Fitting a nanobody to an Asgard manganese transport regulator

How does a binder cover a surface where greasy side chains lie among charged and polar ones? Burying hydrocarbon is generally favorable, but taking water from a polar group costs energy unless a new partner is supplied. A largely helical site on the manganese transport regulator from the Asgard group poses this problem. All structures and binding effects here are inferred by computation, not observed.

The target sequence is: MSKVTPAEEEYLETFFWFYEYGNRHVKTNQIAEMMNVDPGTVTSMLKKLAKKELIDYKPYYGAQLTAKGEKVAVKVVRKHRLSESFLEWLGLPWSKIHEEACKWEHILTDEIAAMIEERIKPIKTPYGALIPKRDGSTPIIPESKPLALYHAGQIIEITEIIERAIARHFSQEATLQEIYEELEEKGLKPEQQLEIIAIKEREGVKIEKWSLLYDRDMTLKNSKGKKIDIPYYLVNMILAKEVQ

The starting nanobody is: QVQLQESGGGTVQPGGSLKLSCSAAPETFRRLGLMGWFRQAPGQEREFVAGINLYSGSTYYADSVKGRFTISRDNAMNAVYLQMNSVKAEDTAVYYCAAIDIYGVVFGGLFDPYWGQGTQVTVSS

Numbering is sequential along each chain, with no antibody scheme. Replacements are always in the binder, and each design is compared with the reference, the best design so far.

If the starting nanobody acquires Y55H in CDR2 with G108Y and L110G in CDR3, which way would binding move? Probably nowhere: the prediction is flat, and the reference stays. His55 keeps the tyrosine's contacts with target Lys145 and Leu149, and Tyr108 reaches target Ile166 and His169. Gly110 retains a backbone hydrogen bond to target Gln30 but loses the leucine's packing against Gln30, Glu33 and Met34. Gains and losses may cancel.

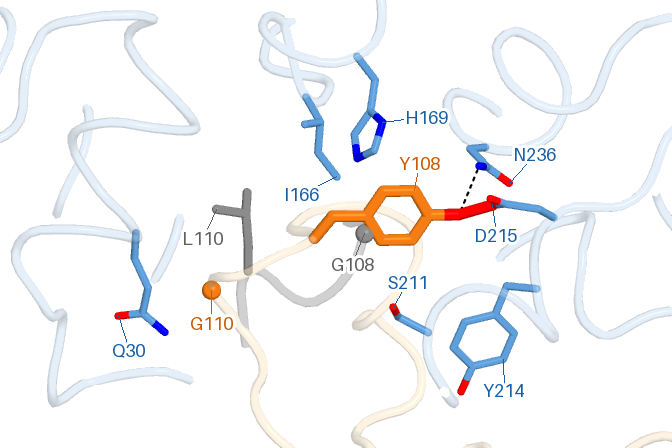
G108Y and L110G near target Gln30, Ile166 and His169, with old side chains gray, new ones orange and target residues blue. In every panel, a dashed line is a polar contact in that particular model; the description keeps to bonds found in a majority of the models.

Does Y103F strengthen or weaken the complex? It is predicted to do neither, and is not kept. Either ring at this CDR3 position lies against target Tyr21, Pro146 and Leu239, suggesting that the hydroxyl contributes little.

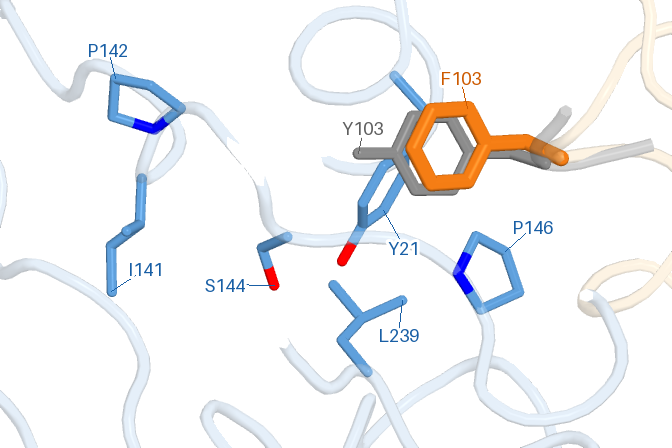
Y103F beside target Tyr21, Pro146 and Leu239.

What is the net effect of Y60L? A predicted gain in binding, making this the new reference. In CDR2, Tyr60 rests against target Leu213, whereas leucine also reaches Trp210 and Leu212. Its branched shape may fit this hydrophobic patch better than a flat ring. Nearby, binder Tyr55 gains contact with target Tyr150 and a hydrogen bond to Glu242.

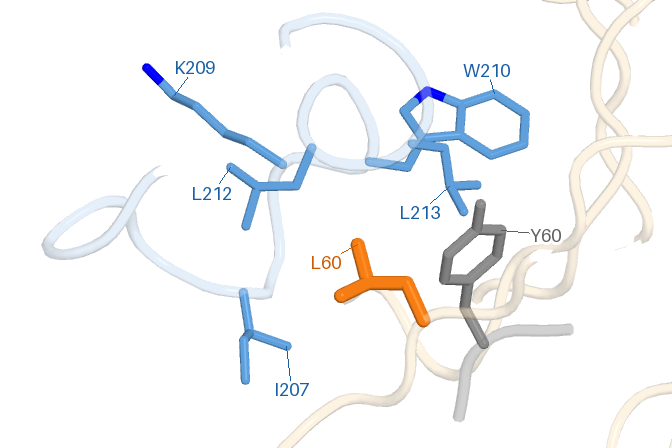
Y60L beside target Trp210, Leu212 and Leu213.

Is binding gained or reduced with S58H, T59S and Y103L? Reduced, by prediction, so all are dropped. In CDR2, His58 finds target Glu201, while position 59 loses its marginal touch on target Leu213. Leu103 keeps target Tyr21 but exchanges Leu239 for Trp17, and binder Tyr55 loses its hydrogen bond. The missing ring at 103 may matter, but the replacements cannot be separated.

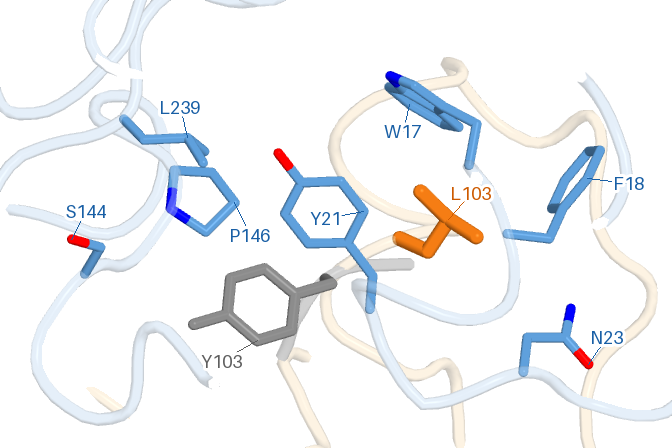
Y103L with target Trp17, Tyr21 and Leu239.

Suppose the reference acquires G51F, I52L and Y103I: where would binding go? Sharply downward in the model, and the reference stands. Phe51 adds bulk to CDR2 against target Trp210, while binder Phe48 and Leu60 both lose that tryptophan, perhaps through crowding. Leu52 has no lasting contact, and Ile103 keeps target Tyr21 but loses Leu239. No single replacement can be blamed.

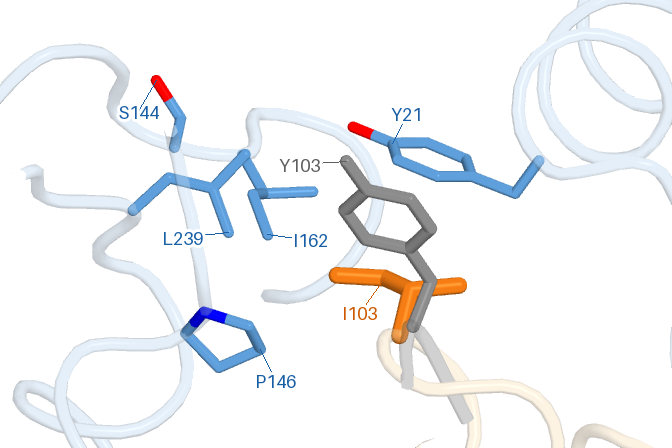
Y103I with target Tyr21, Pro146 and Leu239.

Do Y55I, Y103S and L110S strengthen or weaken the complex? They are expected to weaken it, and are set aside. Ile55 holds target Lys145 and Leu149 but loses Tyr150 and the bond to Glu242. Ser103 and Ser110 trade packing for hydrogen bonds to target Asn23 and Glu33, respectively. Such bonds compete with water and may not repay the lost hydrophobic surface.

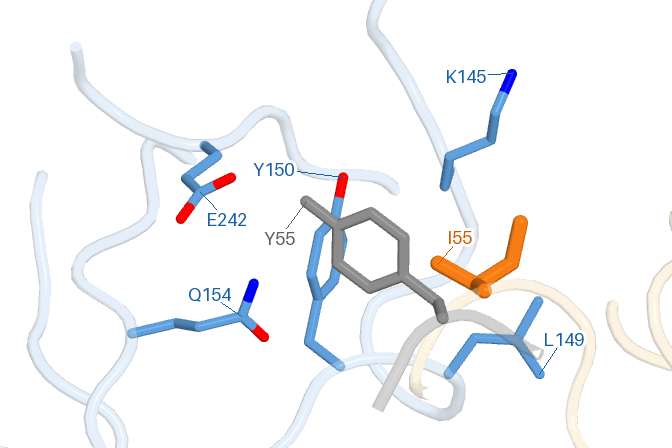
Y55I with target Lys145, Leu149, Tyr150 and Glu242.

What is the net effect of V106P, F107P and G108Y? A computed gain, and all three join Y60L in the reference. This stretch of CDR3 changes partners. Position 106 moves from target Pro146 and Ile162 to Tyr214 and Asn236. Where Phe107 touched target Tyr21 and Met34, Pro107 nestles among Pro146, Ile162, Asn236, Met237, Ile238 and Leu239. Tyr108 gives up the glycine's backbone hydrogen bond to target Arg168 and covers Tyr21, Pro146 and Leu239.

Prolines restrict the backbone and may hold the loop in a shape suited to this largely nonpolar surface. G108Y appeared earlier in a design with no predicted gain, so its value may depend on its neighbors.

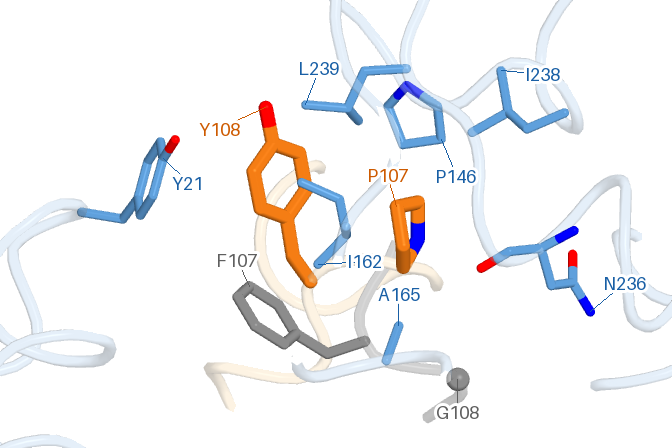
F107P and G108Y near target Tyr21, Pro146, Ile162 and Leu239, with the old binder laid onto the new pose.

Is binding gained or reduced with L110G alone? Greatly reduced, the model predicts, so leucine stays. In the rearranged CDR3, Leu110 lies against target Trp17, Phe18 and Tyr21, with a backbone hydrogen bond to Asn23. Glycine loses all of this and only grazes target Glu33 and Arg168. The first design probably tolerated it because the leucine had not yet reached this aromatic cluster, or because the accompanying replacements compensated.

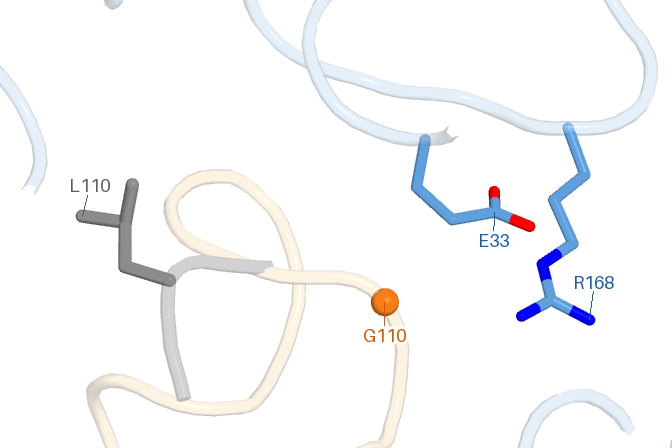
L110G near target Glu33 and Arg168, with the old binder superimposed on the new pose.

If the reference takes on T59L, which way would binding move? It is expected to stay level, and threonine remains. Both side chains merely brush target Leu213, so extra hydrocarbon at this CDR2 position apparently has little to cover.

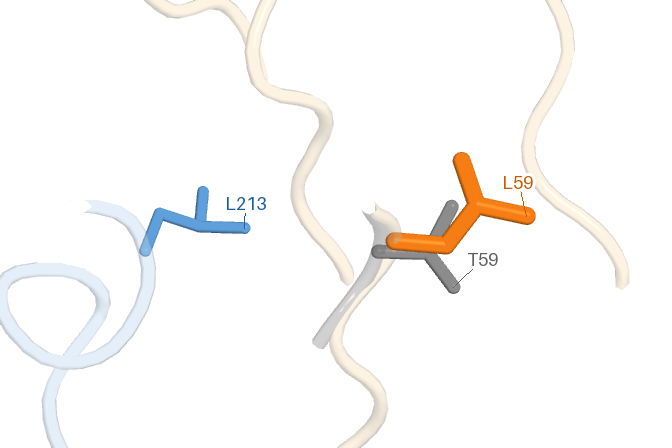
T59L near target Leu213.

Does P107F strengthen or weaken the complex? It greatly weakens the modelled complex, so proline is retained. The restored phenylalanine touches target Tyr21 and Ile162 but gives up Pro146 and the stretch from Asn236 to Leu239. Binder Tyr108 also loses target Pro146 and Leu239. This reversal isolates Pro107 as important in the present loop, probably for both its compact ring and its constrained backbone.

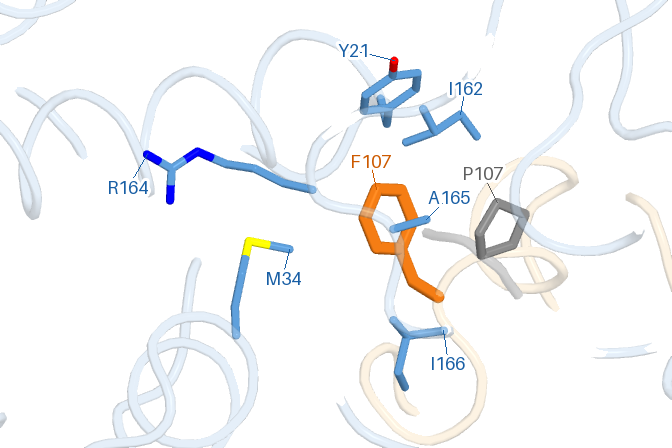
P107F near target Tyr21 and Ile162, with the old binder laid onto the new pose.

What is the net effect of Y55A? A predicted loss, so tyrosine stays. Alanine still touches target Leu149 but falls short of Lys145, and binder Phe48 and Leu60 lose target Trp210. A ring can lie along lysine's hydrocarbon stem, which may explain why histidine was tolerated here. Isoleucine also reached Lys145, but its companion replacements obscure its effect.

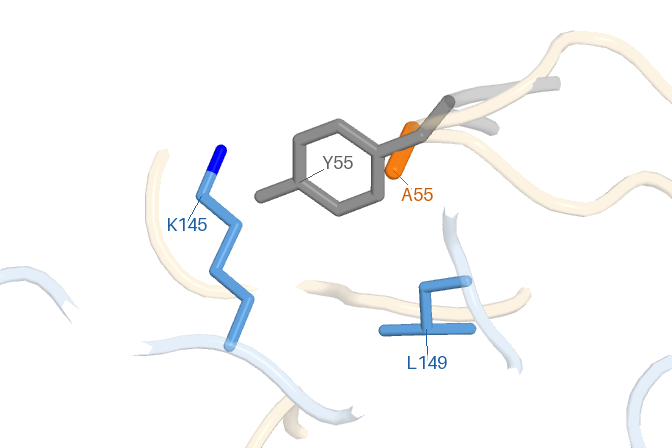
Y55A beside target Lys145 and Leu149.

Is binding gained or reduced with Y108N? Predicted binding is much reduced, and the reference holds. The small, polar asparagine loses the tyrosine's contacts with target Tyr21, Pro146 and Leu239, and binder Leu110 also parts from Tyr21. A broad ring seems well suited to bridging these residues.

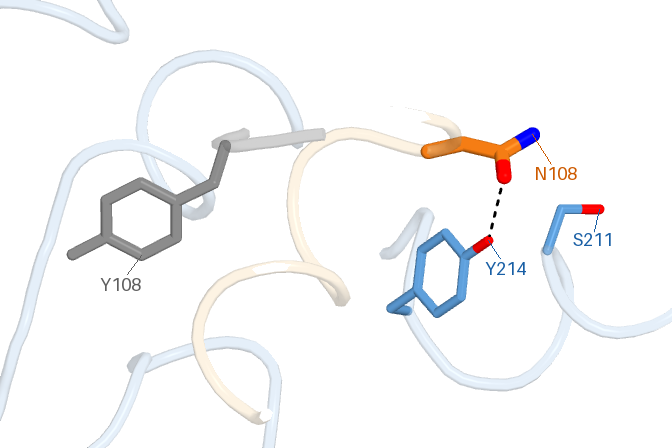
Y108N near target Ser211 and Tyr214, with the old binder superimposed on the new pose.

Were the reference to acquire G33R, where would binding go? Downward, by prediction, so glycine remains. In CDR1, arginine presses against target Leu149, which glycine only skims, but the binder shifts. Its Phe48 loses target Glu208 and Trp210, and its Ser56 loses target His151. Making room for the long side chain may cost more than the new contacts return.

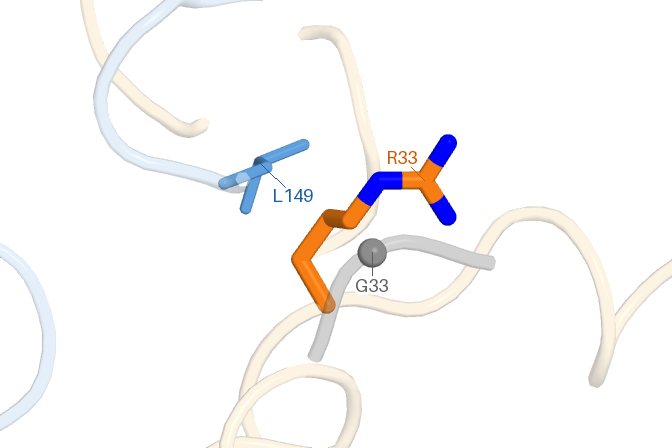
G33R beside target Leu149.

Does I100L strengthen or weaken the complex? It is predicted to strengthen it, and is kept. Both isomers at this CDR3 position rest against target Trp210, and binder Asp112 gains contact with target Gln30. Moving the branch point may improve the fit, but the contacts do not clearly explain the gain.

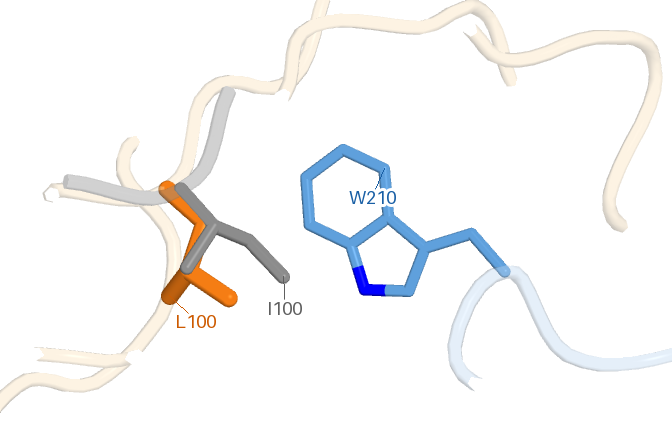
I100L beside target Trp210.

The best design overall carries Y60L, I100L, V106P, F107P and G108Y. It is predicted to bind far better than the start, with a confidently modelled interface.

Its sequence is: QVQLQESGGGTVQPGGSLKLSCSAAPETFRRLGLMGWFRQAPGQEREFVAGINLYSGSTLYADSVKGRFTISRDNAMNAVYLQMNSVKAEDTAVYYCAALDIYGVPPYGLFDPYWGQGTQVTVSS

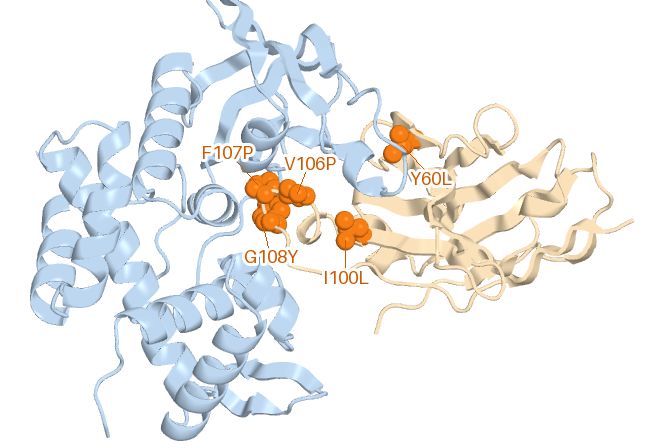
The whole final complex, with the target pale blue, the binder pale orange and side chains that differ from the start as orange spheres.

What does this target want from a binder? The predictions favor closely fitted hydrophobic side chains. In CDR3, that means proline at 107 against target Pro146, Ile162 and Asn236 to Leu239, tyrosine at 108 spanning target Tyr21, Pro146 and Leu239, and leucine at 110 on target Trp17, Phe18 and Tyr21. Binder Pro106 accompanies them, though it is never tested alone. Around target Trp210 and Leu213, the predictions favor leucines at binder positions 60 and 100, alongside the unchanged Leu34, Phe38 and Phe48. Rings appear suitable at binder positions 55 and 103, although the evidence against other side chains at 103 comes only from combined replacements.

The predictions disfavor cutting back 55, 108 or 110 to small side chains, restoring phenylalanine at 107, and adding bulk at 33 or possibly 51. Extra hydrocarbon at 59, which hardly meets the target, brings no expected benefit.